Side-chain replacements in a minibinder against a molybdopterin synthase sulfur carrier subunit

A binder at this site must cover nonpolar side chains on a set of β-strands while accommodating the charged groups and exposed loop backbone around them. The target is the molybdopterin synthase sulfur carrier subunit from Bacillariophyta, and the binder is a helical miniprotein of 68 residues. All structures are computer models, and all effects on binding are predicted from them rather than measured.

Target sequence: MAISIRVLFFASAREAAGTTSTTVELDDAADTEALREKLAALYPRLAGLVKDEDNITLALNEEYVQMGEAPRLKNGDTVALIPPISGG

Starting binder sequence: HMSPAERRRLIRATFDALEERGKASDLEPEQKRFFFGFLERARAAEDFLVADMSFFRGIARALRRMLQ

Computed backbone of the complex, before any changes:
Amino acid sequence: MAISIRVLFFASAREAAGTTSTTVELDDAADTEALREKLAALYPRLAGLVKDEDNITLALNEEYVQMGEAPRLKNGDTVALIPPISGG
Amino acid sequence: HMSPAERRRLIRATFDALEERGKASDLEPEQKRFFFGFLERARAAEDFLVADMSFFRGIARALRRMLQ
Repeated sequence: MAISIRVLFFASAREAAGTTSTTVELDDAADTEALREKLAALYPRLAGLVKDEDNITLALNEEYVQMGEAPRLKNGDTVALIPPISGG
Repeated sequence: HMSPAERRRLIRATFDALEERGKASDLEPEQKRFFFGFLERARAAEDFLVADMSFFRGIARALRRMLQ
């Protein structure tokens, strides 16, 4: 079964993706790690950001995802990609 | 060292400032809704943030990054 995840791109992630948001379909057993892999495949310019936890923060349904955690996703979840502050 | 009361004041002041910056931002509507939802949940967890200032600083950092 597939689940649909709403993805929001902030700051440099928005620039790398070329859009502010998208909807991604994943397997119903998917977690945030599977989402990172899917986004890297769909948006090659994001690959470096999404594969390195030190470079990007995830928020799941308006809650911070702690480093080293990979919570399971559900249909209709929203995930925000929040990259580090770029130079000024 | 900050007392719990001082921590609470800092947290509230920080979130108040971020709320104003969010209102003035040029984020798209869907992104704004997410930002303010995240902020609202953070405000609701104030007692936890008072107890764990490291987690508070992480939350504040995420909010600031959303506004870049």

In the starting model, binder helix 2 runs from target R6, L8 and F10 to the target loop bearing E62, E63 and Y64. Binder helix 3 spans target Y64 to P84. Each candidate is made from, and compared with, the parent sequence, meaning the best design up to that point. Replacements always refer to the binder.

(1) R65G removes a helix 3 arginine that hydrogen-bonds to target T57 and lies against I82 and P84. Binding with R65G is predicted to improve greatly, and the candidate becomes the parent sequence. The glycine only grazes the target, but binder R64 now meets target I85, and binder Q68 hydrogen-bonds to the target P83 backbone. Binder Q31 shifts its hydrogen bond from the backbone of target F9 to that of T20. Losing the bulky side chain probably lets the end of the helix settle against the target's C-terminal loop.

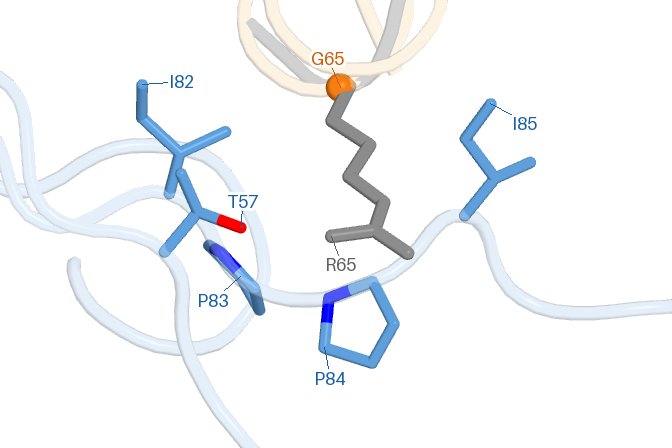
R65G near target T57, I82, P83, P84 and I85, with the old side chain in gray, the new residue in orange and target residues in blue. These views use one predicted model apiece and draw its polar contacts as dashes; the text goes by what most predictions agree on, which may be fewer bonds.

(2) R64A shortens the helix 3 arginine that rests on target I85. The variant shows about the same predicted affinity as the parent sequence and is not retained. Alanine still reaches I85, suggesting that this contact needs neither length nor charge.

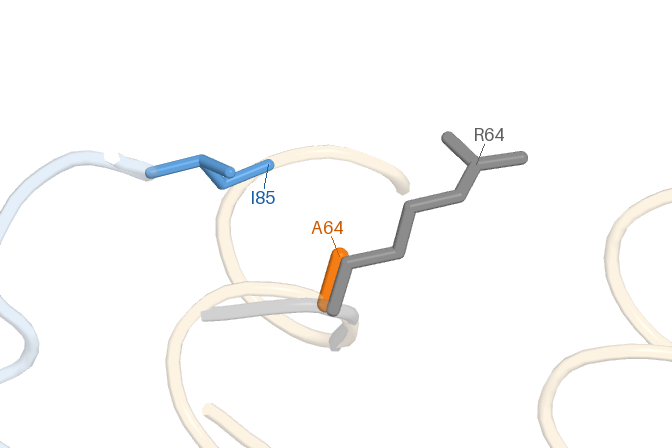
R64A beside target I85.

(3) F34I replaces a helix 2 phenylalanine seated among target L8, F10, A59, E62, T78 and A80. The candidate is predicted to underperform the parent sequence by a wide margin. Its placement on the target is too uncertain for new contacts to be assigned. A smaller, branched side chain may be unable to fill the space occupied by the ring.

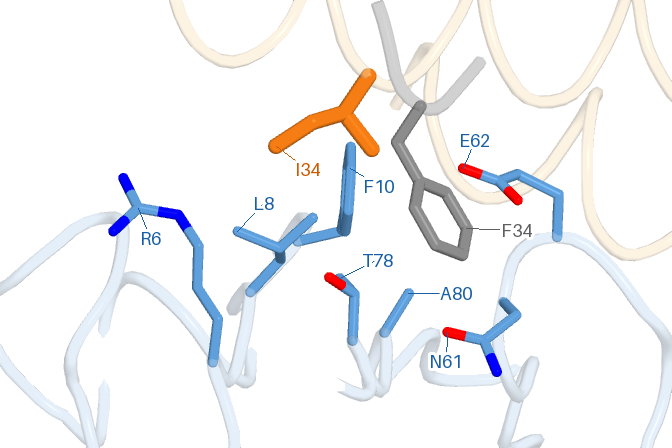
F34I with target R6, L8, F10, N61, E62, T78 and A80.

(4) A45K places lysine at a helix 2 position where alanine has no consistent contact with the target. The prediction is that it enhances binding, and it is carried forward. K45 forms a salt bridge with target E63. The long, cationic side chain appears to extend the interface to an acidic loop beyond alanine's reach.

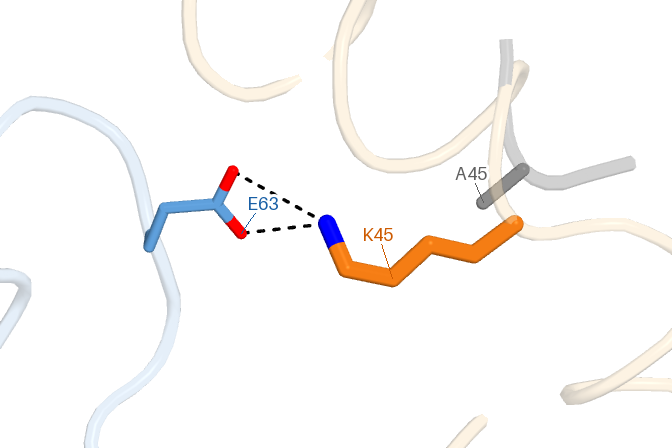
A45K beside target E63.

(5) E30Q neutralizes a helix 2 glutamate that forms a salt bridge with target R6 and touches L8. Predicted binding holds, and the parent sequence is unchanged. Q30 hydrogen-bonds to target R6 and S21 and stays against L8, while binder Q31 regains its bond to the target F9 backbone. These hydrogen bonds may offset the lost ion pair.

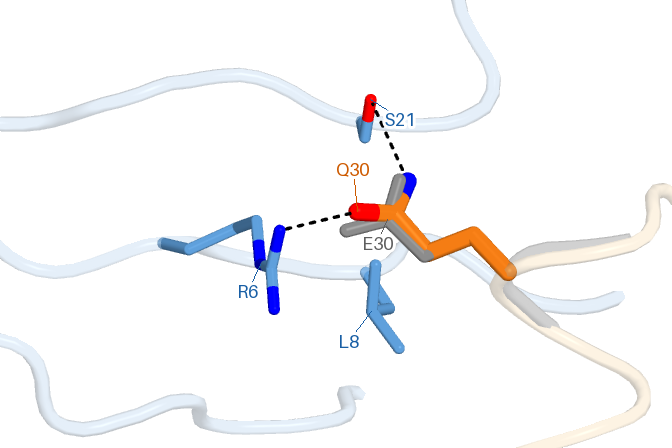
E30Q with target R6, L8 and S21.

(6) F38Y adds a hydroxyl to a helix 2 ring that contacts target A59, E62, E63 and Y64. The variant shows a loss of predicted affinity. Y38 keeps these partners except E63, and binder F55 leaves target Q66, although binder E28 gains contact with target T20. The hydroxyl may be awkward to accommodate beside the acidic loop, shifting the local fit.

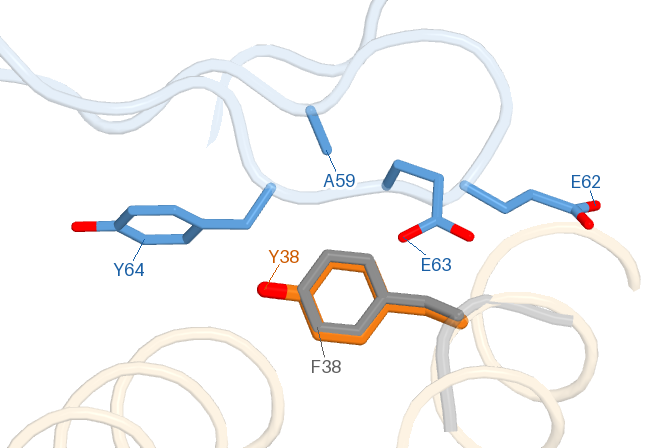
F38Y with target A59, E62, E63 and Y64.

(7) F34W/Q68H enlarges the ring seated by target L8, F10 and A80 and replaces the terminal glutamine, which touches target A11 and hydrogen-bonds to the backbone of P83, P84 and S86. The pair is computed to fall far short of the parent sequence. W34 keeps the phenylalanine's contacts and adds target N61, whereas H68 rests on target I85 without the backbone bonds. Crowding at position 34 and the lost bonds could both contribute, but their effects are not separated here.

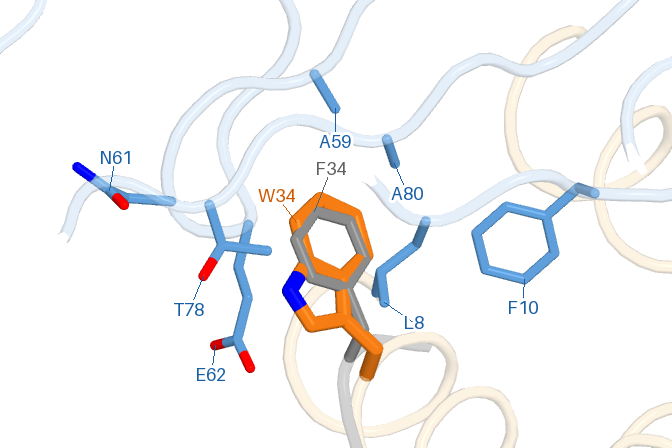
F34W with target L8, F10, A59, N61, E62, T78 and A80.

(8) A62W puts tryptophan in place of a helix 3 alanine that only brushes target T57, Y64 and I82. It is predicted to reduce binding sharply. The indole lies against those residues and also target L58 and A59. Among other shifts, binder F55 loses target Q66 and binder Q31 trades the target T20 backbone for that of F9. The added bulk probably wedges the helix out of position despite the broader local contact.

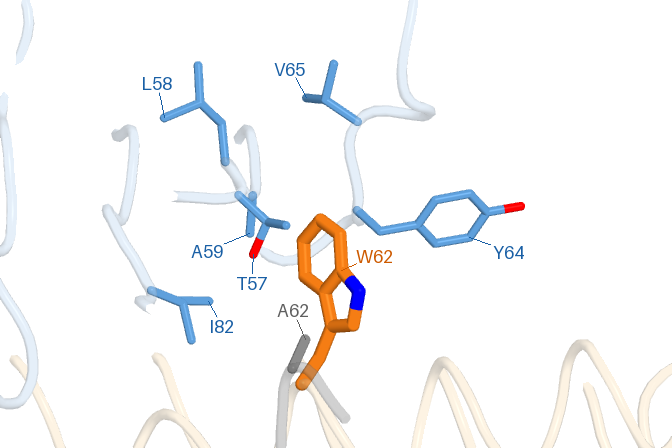
A62W with target T57, L58, A59, Y64, V65 and I82.

(9) E28H changes a loop glutamate in marginal contact with target T20. Modelled binding stays about level, and the replacement is not kept. Histidine sits more fully against T20, but this peripheral contact seems to add little.

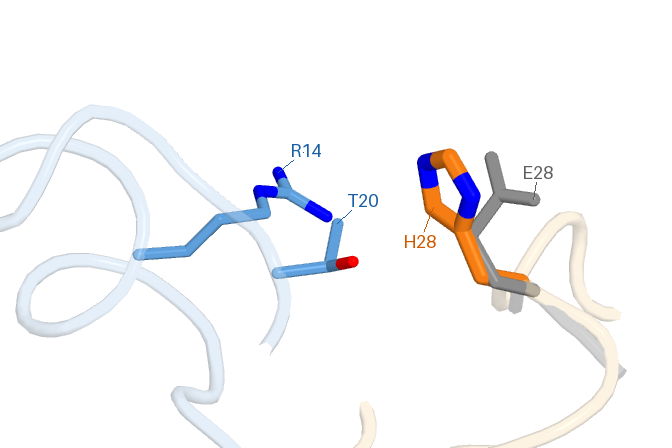
E28H near target R14 and T20.

(10) F34V puts valine in place of the ring that spans target L8, F10, A59, E62, T78 and A80. The variant loses predicted affinity. Valine reaches only L8 and F10, and binder I59 parts from target Y64. The short side chain likely leaves much of this patch uncovered.

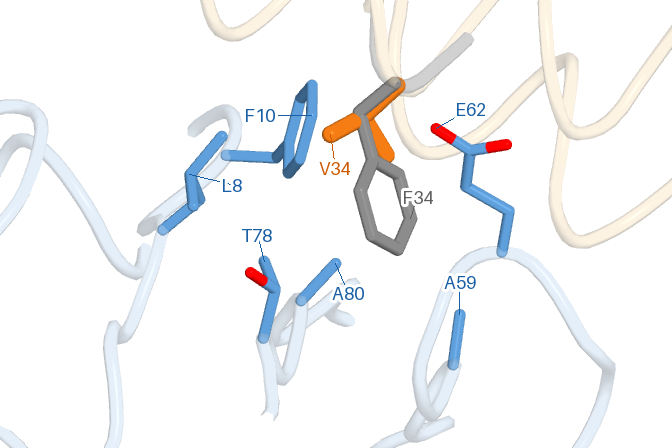
F34V with target L8, F10, A59, E62, T78 and A80.

(11) F34L offers leucine to the same patch on the target strands. In the prediction, it greatly underperforms the parent sequence. Leucine retains target L8, F10 and A80 but loses A59, E62 and T78, suggesting that hydrophobicity cannot stand in for the ring's shape. The contacts do not explain why it fares worse than valine.

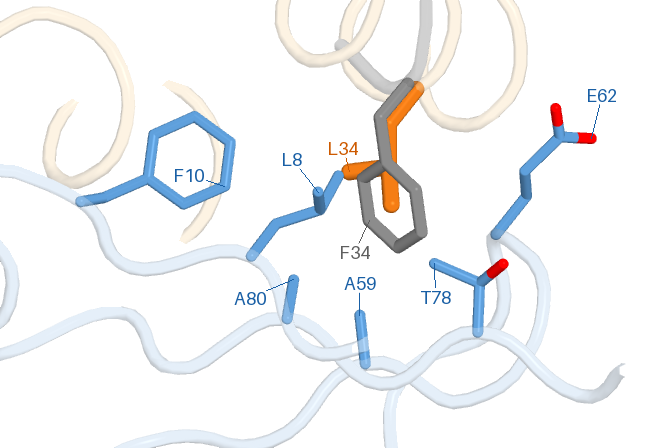
F34L with target L8, F10, A59, E62, T78 and A80.

(12) Q31E introduces a charge where a helix 2 glutamine lies on target F10 and hydrogen-bonds to the T20 backbone. The expected effect is reduced binding. E31 keeps the F10 contact and forms a salt bridge with target R14, but the backbone bond disappears. A carboxylate cannot donate a hydrogen bond as an amide can, and the new ion pair apparently does not compensate.

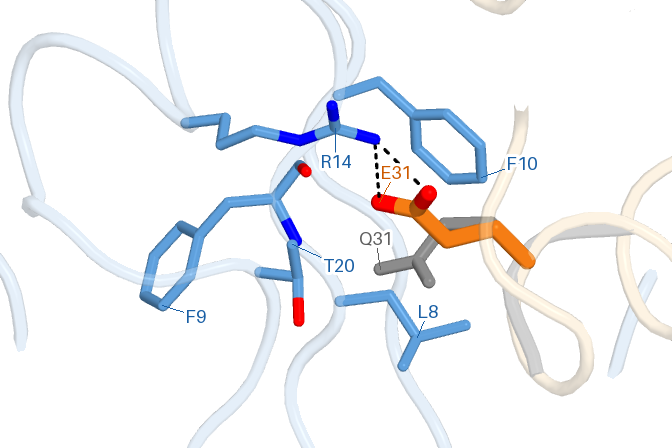
Q31E with target L8, F9, F10, R14 and T20.

(13) F34W/R64M changes both the ring on the target strands and the arginine beside target I85. Binding with this pair is predicted to worsen. W34 gains target N61 but loses F10, while M64 maintains the I85 contact. Tryptophan is the likelier cause, since position 64 tolerates alanine, although neither replacement is examined alone.

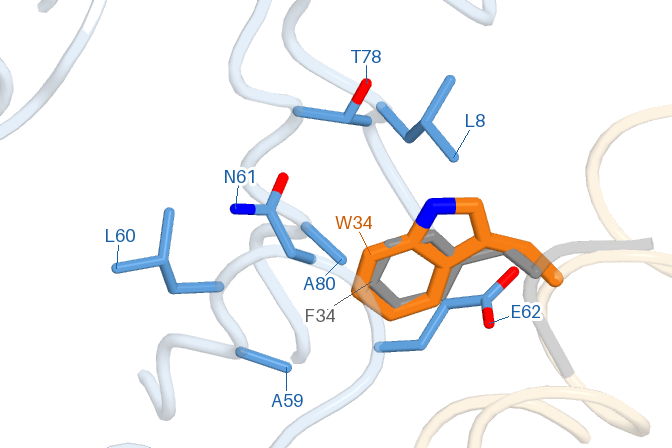
F34W with target L8, A59, L60, N61, E62, T78 and A80.

(14) E28P/F55L replaces the loop glutamate that skims target T20 and a helix 3 phenylalanine that contacts target Y64 and Q66. The variant gains predicted affinity and becomes the parent sequence. P28 rests against target R14 and T20, and L55 keeps the phenylalanine's partners. Binder Q31 adds a bond to the target F9 backbone, and binder A62 closes on target Y64. Proline may stiffen the loop before helix 2, and leucine may allow a closer fit, but neither can be credited alone.

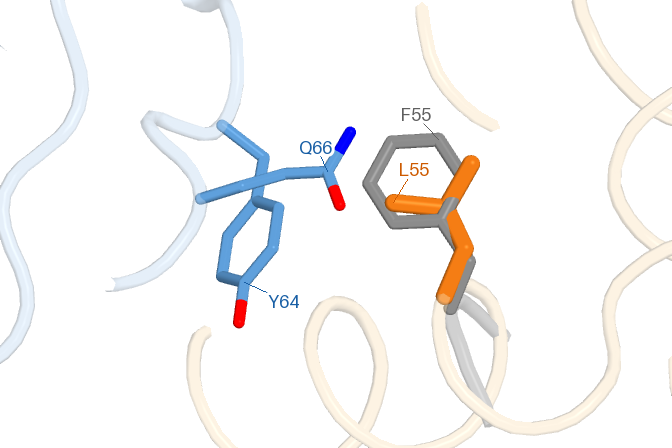
F55L beside target Y64 and Q66.

(15) R64A again trims the arginine against target I85, now in the updated parent sequence. The candidate roughly matches that sequence in predicted binding and is not adopted. Alanine preserves the I85 contact, which again suggests that the guanidinium group is dispensable.

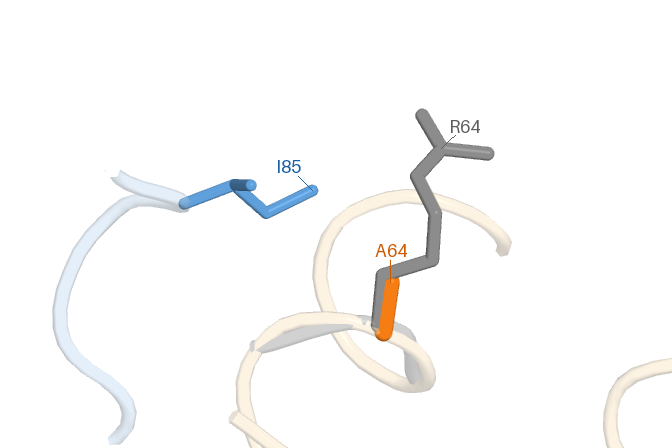
R64A with target I85.

(16) M66G removes a helix 3 methionine that lies across target F10 and I82. The prediction is essentially no effect on binding, so methionine stays. Glycine makes only faint contact with those residues. Binder F38 gains target I82 while leaving E62 and E63, and binder Q68 loses target A11. The shift of F38 may partly make up for the missing side chain.

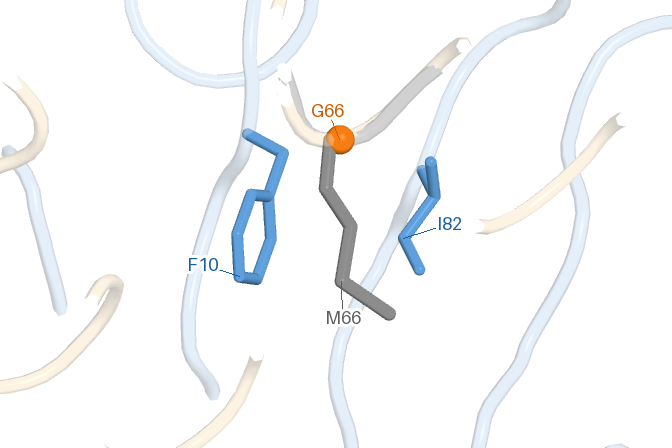
M66G near target F10 and I82.

(17) I59F substitutes an aromatic ring for the helix 3 isoleucine that leans on target Y64. Computed binding worsens. F59 still meets Y64, but binder L55 loses target Q66 and binder A62 loses target Y64. The larger side chain probably holds its neighbors away from this loop.

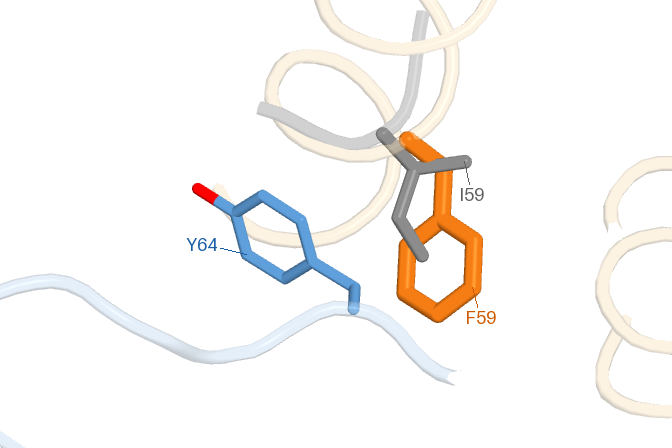
I59F beside target Y64.

The best design overall is candidate 14, which carries E28P/A45K/F55L/R65G. It is predicted to bind far better than the starting design, and its interface is modelled with confidence.

Final binder sequence: HMSPAERRRLIRATFDALEERGKASDLPPEQKRFFFGFLERARAKEDFLVADMSLFRGIARALRGMLQ

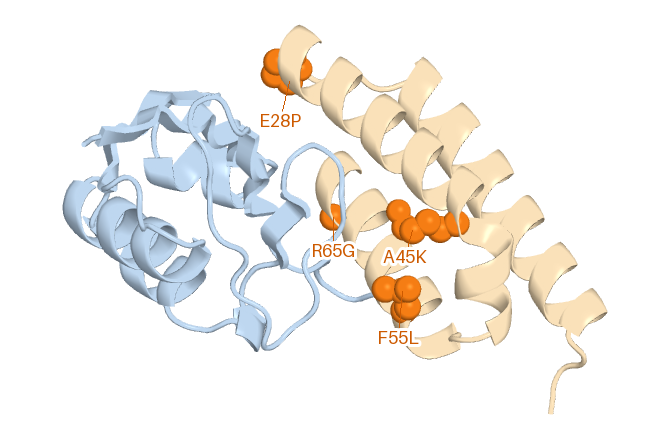
The final complex, with the target in pale blue, the binder in pale orange and the side chains that differ from the start as orange spheres.

The predictions favor an interface centered on two binder phenylalanines. F34 covers the target strands around L8, F10, A59 and A80, where isoleucine, leucine, valine and both tryptophan-containing pairs all fare worse. F38 lies by the target E62–Y64 loop and is preferred to tyrosine. Around them, the models favor a neutral amide at binder position 31 for the target F9 and T20 backbone, and a cation at position 45 to join binder R41 at target E63. Binder Q68 hydrogen-bonds to the target's C-terminal backbone, although its contribution is not isolated.

Along helix 3, the predictions favor modest size: glycine over arginine at position 65, alanine over tryptophan at 62 and isoleucine over phenylalanine at 59, with L55 favored in combination with P28. Binder positions 30, 64 and 66 tolerate the single replacements examined. The changes to avoid are resizing the ring at position 34, exchanging the backbone-bonding amide at 31 for a carboxylate, and adding bulk where helix 3 faces the target, even when it creates new contacts.